The target is a Toprim domain-containing protein from a Candidatus Aenigmatarchaeota archaeon, possibly just one domain of it: MDKEMEAFLELKNLVEKMNVEISCVLVEGRKDKEALQKIGYKGKIVYANELRKAKGKIVILTDFDEEGKEIAKRIIRILGERNVDMFFRNEIGKILKSIGRNDIQAISNLCKKYEKFL

The starting binder is a 121-residue nanobody: QVQLVETGGGSVQAGDSLTLSCAASERGVSIYKLGWYRQVPGKEREPVAALNLRTGKANYADSVEGRFTISRDNAKNTMYLRMSSLKPEDTAVYYCAAITLDRSGIYKIYWGQGTQVTVSS

This is the structural model for those sequences.
């Protein structure tokens, strides 16, 4: 029952750690960028088709379905494993899976439902 | 660190009013928000109302807006949910919740044990 509410709180807490620990997040589109901003990410966000703008320690937030995972693998090969942080991507994937989701848009849905209450 | 005790639940008829109370006791932490949530068997627990203790702002779920009022008595450290114009759809277990936010931006939520509200046609 409370899995969505717990997921929202876990995501908020995880994003606060990202604000301290990472340089840049890569996303696929504008709705993903908006979702991250709404849940509290304050750092740089770069679109996956503009990889040259990504610098420092990078988190890749393409979706967690098969297509999104393949996109992430290609980005890792381009950027180099040493420049990509997999911890935050993996933790976000686990949280979304716990509520039966595999897409970054789920974050926006959680914000709409819980933001003004939590 | 936070203990919450709900009272005031019961059975009423559609159109009636009922007020729920939540007595809070905290030790070693500060509460940022207080709220009411409800759960119908077989469904997810959903937010009903929340009170931000820093700003005094109340927020309500669309389904209860205009019918429910959240308030707080600072002297007694007690939060209330005044429910009016009750409908059968409001039947649920109601939970009091407290949200703490530390300096590192970490949210924690504490729950009461719940109190049953039943609204008959």
């Amino acid at each position: 029952m409370d899995k969505e509410m717990e997921a929202f709180l876990e995501l908020k807490n995880l994003v606060e750690k990202m604000n301290v620990e990472i340089s840049c997040v890569l996303v696929e589109g504008r709705k993903d960028k908006e979702a991250l901003q709404k849940i509290g990410y304050k750092g740089k966000i770069v679109y996956a088709n503009e990889l040259r703008k990504a610098k420092g320690k990078i988190v890749i937030l393409t979706d967690f379905d098969e297509e999104g995972k393949e996109i992430a693998k290609r980005i890792i090969r381009i950027l180099g494993e040493r420049n990509v942080d997999m911890f935050f991507r993996n933790e976000i994937g686990k949280i979304l899976k716990s509520i039966g989701r595999n897409d970054i848009q789920a974050i926006s849905n959680l914000c709409k439902k819980y933001e003004k209450f939590l | 660190q936070v203990q919450l005790v709900e009272t005031g639940g019961g059975s009423v008829q559609a159109g009636d009013s009922l007020t729920l109370s939540c007595a809070a006791s905290e030790r070693g932490v500060s509460i940022y928000k207080l709220g009411w949530y409800r759960q119908v068997p077989g469904k997810e627990r959903e937010p009903v109302a929340a009170l931000n203790l820093r700003t005094g702002k109340a927020n309500y779920a669309d389904s209860v807006e205009g019918r429910f009022t959240i308030s707080r008595d600072n002297a007694k450290n007690t939060m209330y949910l005044r429910m009016s114009s009750l409908k059968p759809e409001d039947t649920a277990v109601y939970y009091c919740a407290a949200i703490t936010l530390d300096r590192s931006g970490i949210y924690k939520i504490y729950w009461g044990q719940g109190t049953q509200v039943t609204v008959s046609s």

The site combines helical target residues, including M5, L9, K12, N13, E16 and K17, with the target's tail, K116, F117 and L118. The nanobody's CDR3 meets the stretch around target L9 and N13, while all three CDRs and the framework reach the tail. Numbering is sequential along each chain and follows no antibody scheme. None of these binders has been made or tested, so every structure and outcome is a prediction. Each round edits the working design, meaning the best so far.

Q: Binder A50, in CDR2, rests against target F117. Does binding drop with A50Y?

A: Yes, it is predicted to drop. No reliable pose emerges, so the idea that tyrosine crowds F117 is only an inference.

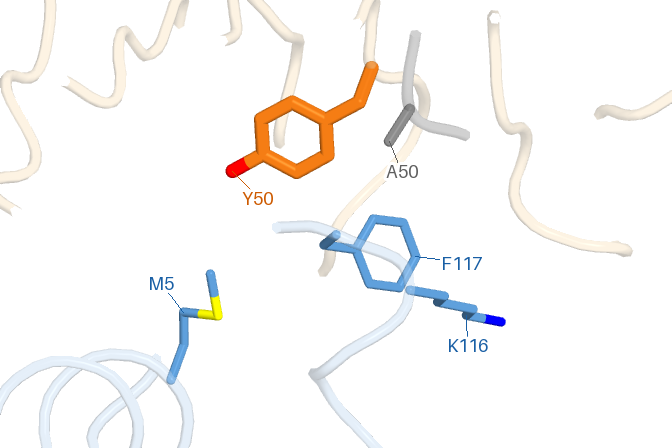
A50Y beside target M5, K116 and F117, with the old side chain gray, the new one orange and the target's residues blue. Here and below, any dashes link polar atoms that lie close in one sampled model; the text counts only contacts that most of the models share.

Q: Binder N59, in CDR2, leans on target K116. In CDR3, S104 has no stable contact and G105 grazes target N13 and E16. What's the verdict on N59F/S104G/G105T?

A: Indifferent, with no real change predicted. Phenylalanine still meets K116, and the other two positions engage the target no more than before.

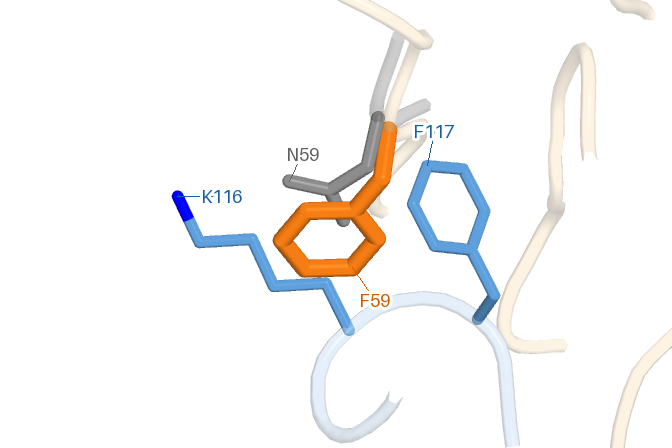
N59F beside target K116 and F117.

Q: Binder I106, in CDR3, sits against target N13. What effect does I106L have?

A: A neutral one: predicted binding is unaltered. Leucine keeps the contact, as might be expected of an equally sized, nonpolar replacement.

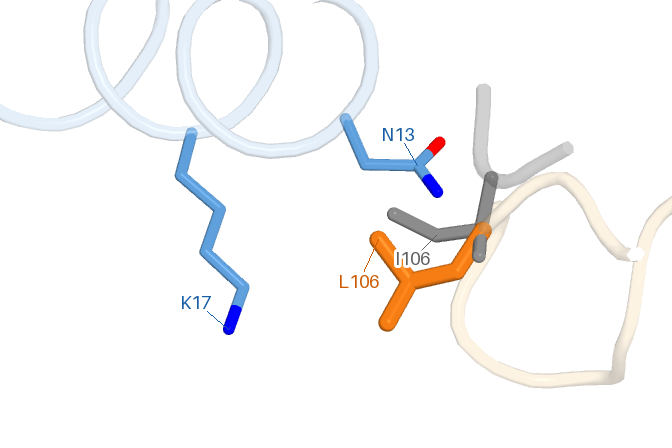
I106L with target N13 and K17.

Q: Binder G105 only brushes target N13 and E16. Is it true that G105S impairs recognition?

A: Not true; modelled recognition stays steady. Serine settles against E16, but the added contact brings no evident benefit.

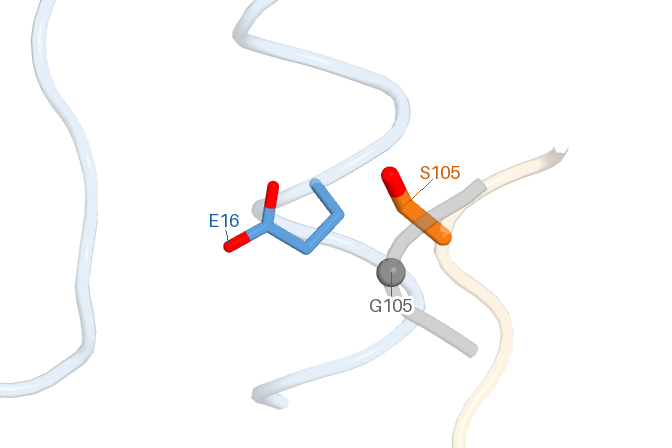
G105S next to target E16.

Q: Binder I109, in CDR3, touches target L9, while S104 and G105 make little or no contact. Is S104G/G105V/I109V worse than the working design?

A: No, it is computed to be equivalent. V109 still reaches L9, and the other two positions stay peripheral, although binder K33 stops packing against target L118. A slightly smaller nonpolar residue seems adequate at 109.

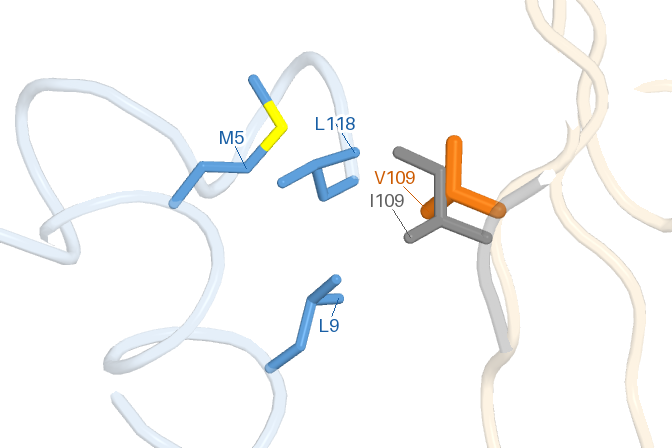
I109V with target M5, L9 and L118.

Q: Binder Y107, in CDR3, lies across target L9, K12 and N13, and its backbone hydrogen-bonds to N13. Does binding fall with Y107F?

A: No, it is expected to hold steady. Phenylalanine retains only the K12 packing and the backbone bond, yet the hydroxyl appears dispensable.

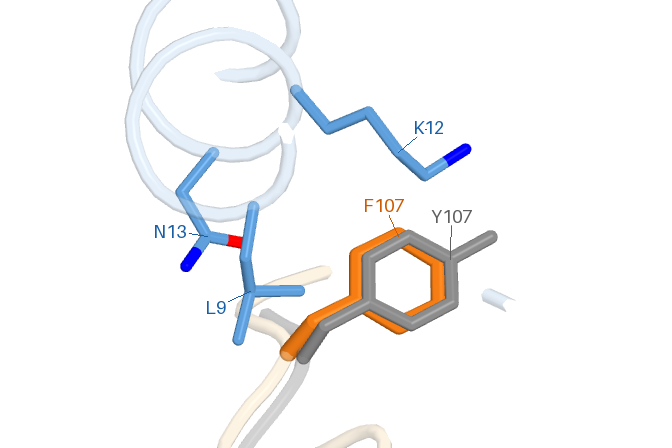
Y107F with target L9, K12 and N13.

Q: Binder S30, in CDR1, has no lasting contact with the target. What's the verdict on S30P?

A: No real change is predicted. Proline makes no stable contact either, and the starting sequence remains the working design.

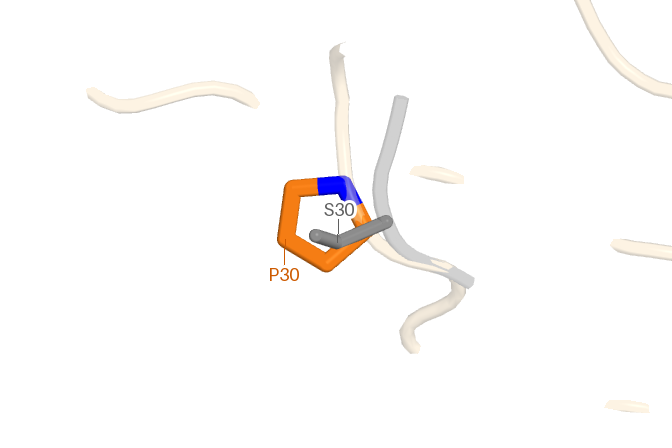
S30P, with no target residue near enough to draw.

Q: In the binder's CDR3, L101 and S104 lack stable contacts, and I106 meets target N13. How does L101K/S104Y/I106L affect binding?

A: Favorably: predicted binding improves, and all three edits enter the working design. L106 now reaches target K17 as well as N13, while K101 and Y104 find no steady partner. I106L alone was neutral, so the contacts don't explain the gain, and the credit stays with the combination.

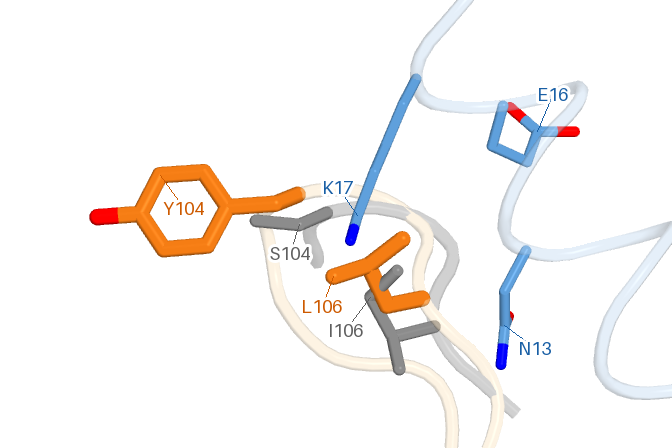
I106L and S104Y with target N13, E16 and K17.

Q: Binder K33, in CDR1, touches target L118 and hydrogen-bonds to its backbone. Would K33V impair recognition?

A: No, recognition is predicted to improve greatly, and K33V is carried forward. Valine gives up the hydrogen bond but stays against L118. Elsewhere, binder Y32, R45 and P47 gain contacts with target L118, D2 and Y114, respectively, while binder L106, Y107 and W111 lose packing against target K17, N13 and M5. A compact, nonpolar residue plausibly suits this leucine better than a long, charged one, letting the interface resettle.

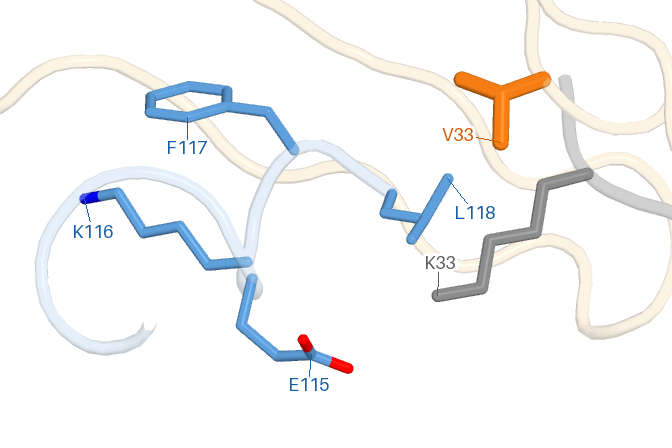
K33V beside target E115, K116, F117 and L118.

Q: Binder L106 now rests on target N13 alone. Does binding drop with L106R?

A: No, it holds steady in the prediction. Arginine only skims N13, and binder I109 picks up target E6. Close packing at 106 seems optional.

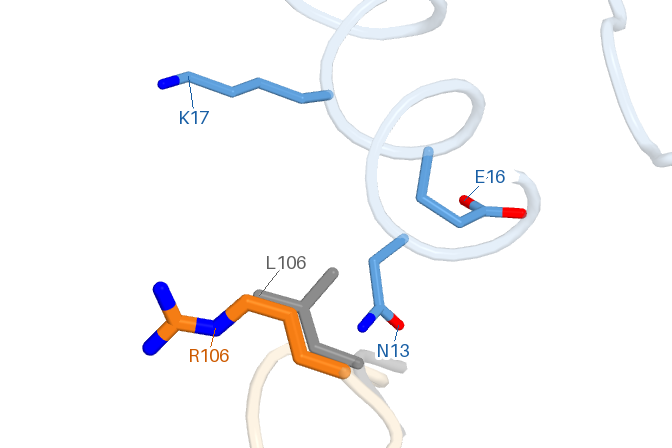
L106R with target N13, E16 and K17.

Q: Binder A50 still sits against target F117. What's the verdict on A50M?

A: Unfavorable, with weaker predicted binding. Methionine keeps the F117 contact, and hydrogen bonds appear from binder Y32 and N52 to target L118's backbone and from binder Y37 to target D2. However, binder V33 loses target L118, and Y37 loses target M5. Together with A50Y, this suggests that bulk at 50 disturbs nonpolar packing.

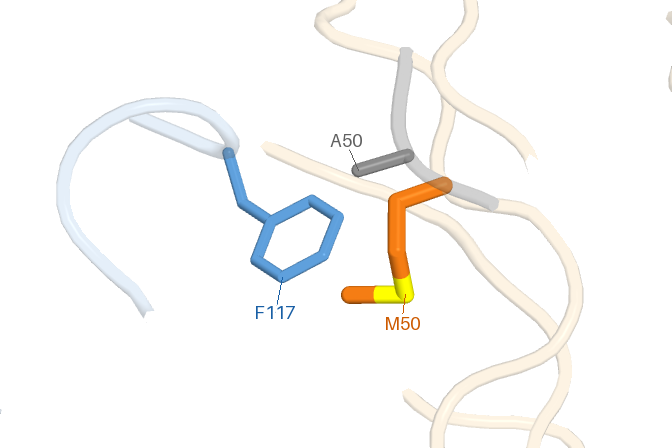
A50M against target F117.

Q: Binder L106 touches target N13. How would you characterize L106F?

A: As neutral, with computed binding unaltered. The ring spreads over target N13, E16 and K17, but covering more of this polar patch apparently earns little.

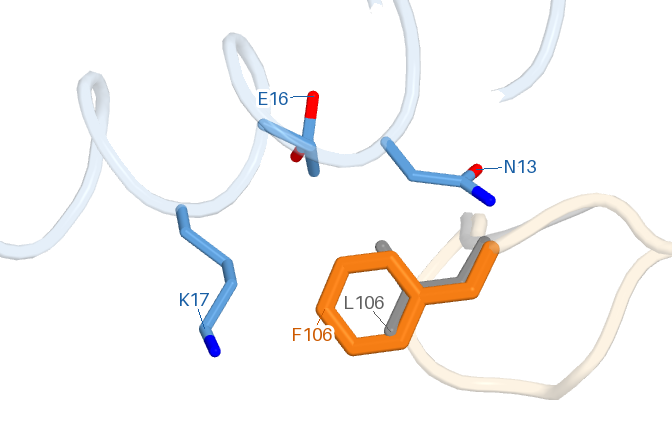
L106F with target N13, E16 and K17.

Q: Binder N59 now both touches target K116 and hydrogen-bonds to its backbone. True or false: N59Y impairs recognition?

A: True, predicted recognition suffers. Tyrosine merely grazes target K116 and F117, and the hydrogen bond disappears. K116 also loses a backbone bond from binder Y60 and a salt bridge with binder D62, while binder Y32 leaves target L118. Asparagine likely supports a polar network here. Its hydrogen bond was absent from the starting design, which may be why phenylalanine was tolerated there.

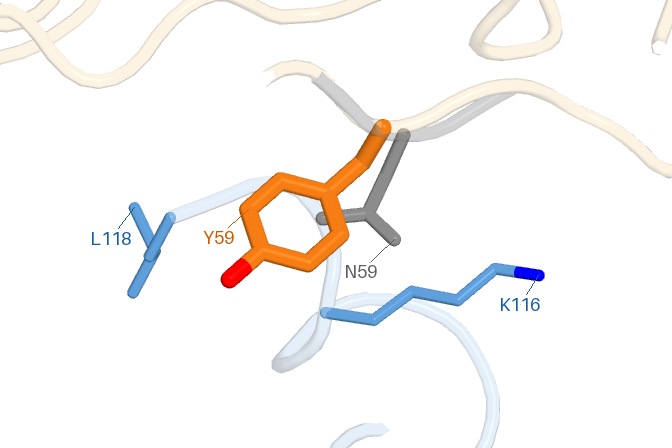
N59Y with target K116 and L118.

Q: Binder L106 meets target N13, and binder I109 meets target L9. Binder Y107 covers target L9, K12 and L118, with its backbone bonded to N13. Is L106I/Y107K/I109A worse than the working design?

A: Yes, it is predicted to be far worse. I106 keeps N13. K107 keeps L9 and the backbone bond and adds a salt bridge to target E16, but loses K12 and L118. A109 scarcely reaches L9. Among other shifts, binder Y32 and Y37 lose target L118 and M5. Reduced nonpolar coverage is a likely cause, though no single edit can be blamed.

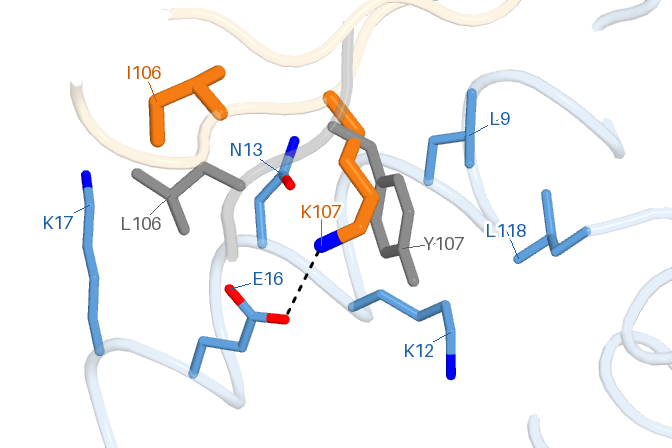
Y107K and L106I with target L9, K12, N13, E16, K17 and L118.

Q: Binder N59 holds target K116, binder Y104 brushes target E16, and binder G105 grazes target N13 and E16. Does binding drop with N59W/Y104R/G105N?

A: Yes, predicted binding drops sharply. W59 lies against target K116 and F117 without the hydrogen bond, R104 still only brushes E16, and N105 rests on it. Binder N52 gains a bond to target L118's backbone, but binder V33 and Y37 lose target L118 and M5. The N59Y result makes tryptophan a suspect, though this round doesn't isolate it.

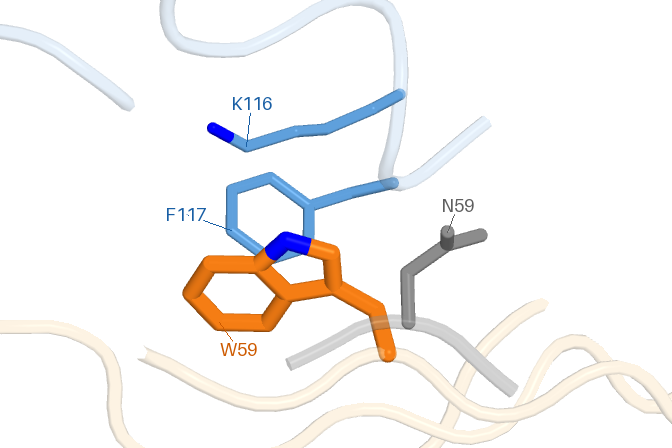
N59W beside target K116 and F117.

Q: Binder I99, in CDR3, touches both target L9 and L118. What's the verdict on I99L?

A: Strongly unfavorable, with much weaker predicted binding. Leucine keeps both contacts, yet binder Y32 and Y107 lose L118. Isoleucine's branching may provide the shape that lets these residues fit around the target's tail together.

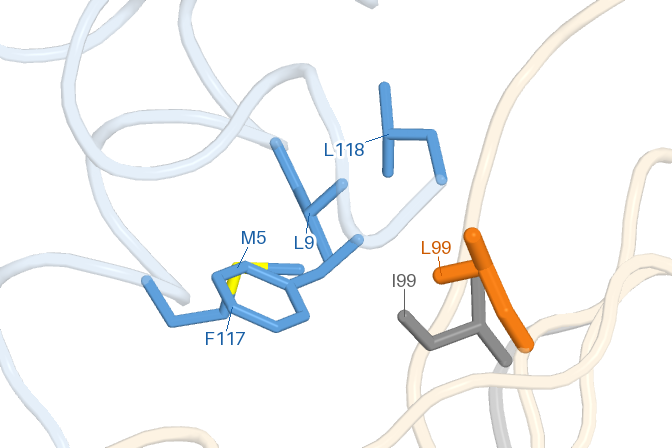
I99L with target M5, L9, F117 and L118.

The best design overall is K33V/L101K/S104Y/I106L, which has a confidently modelled interface and is predicted to bind far better than the start: QVQLVETGGGSVQAGDSLTLSCAASERGVSIYVLGWYRQVPGKEREPVAALNLRTGKANYADSVEGRFTISRDNAKNTMYLRMSSLKPEDTAVYYCAAITKDRYGLYKIYWGQGTQVTVSS

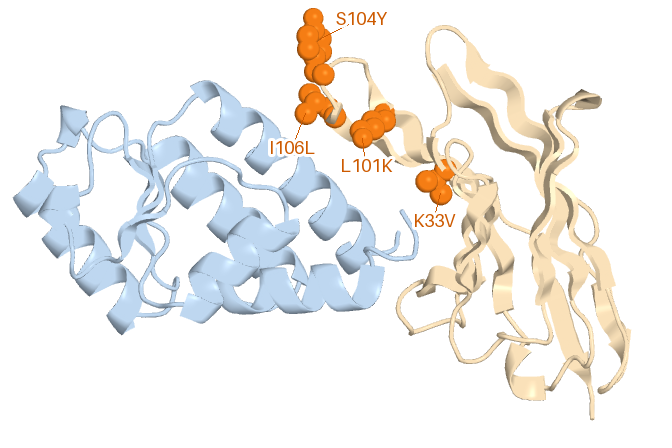
The whole final complex, with the target pale blue, the binder pale orange and the side chains that differ from the start as orange spheres.

The predictions favor a closely fitted, nonpolar surface around target L118 and L9, built from binder Y32, V33, I99, Y107 and I109. They prefer valine over lysine at 33 and isoleucine over leucine at 99. Conservative changes at 107 and 109 look tolerable, at least in the starting design.

Against target F117, the predictions favor a small alanine at binder 50, alongside framework P47. At target K116, they favor the polar network of binder N59, Y60 and D62. Framework Y37 covers target M5, while binder 106 accepts varied side chains.

They argue against bulk at binder 50, aromatics at 59 once its network has formed, and stripping nonpolar bulk from 107 and 109 together. In these models, an extra hydrogen bond or salt bridge does not rescue a design that loses its fit around the target's tail.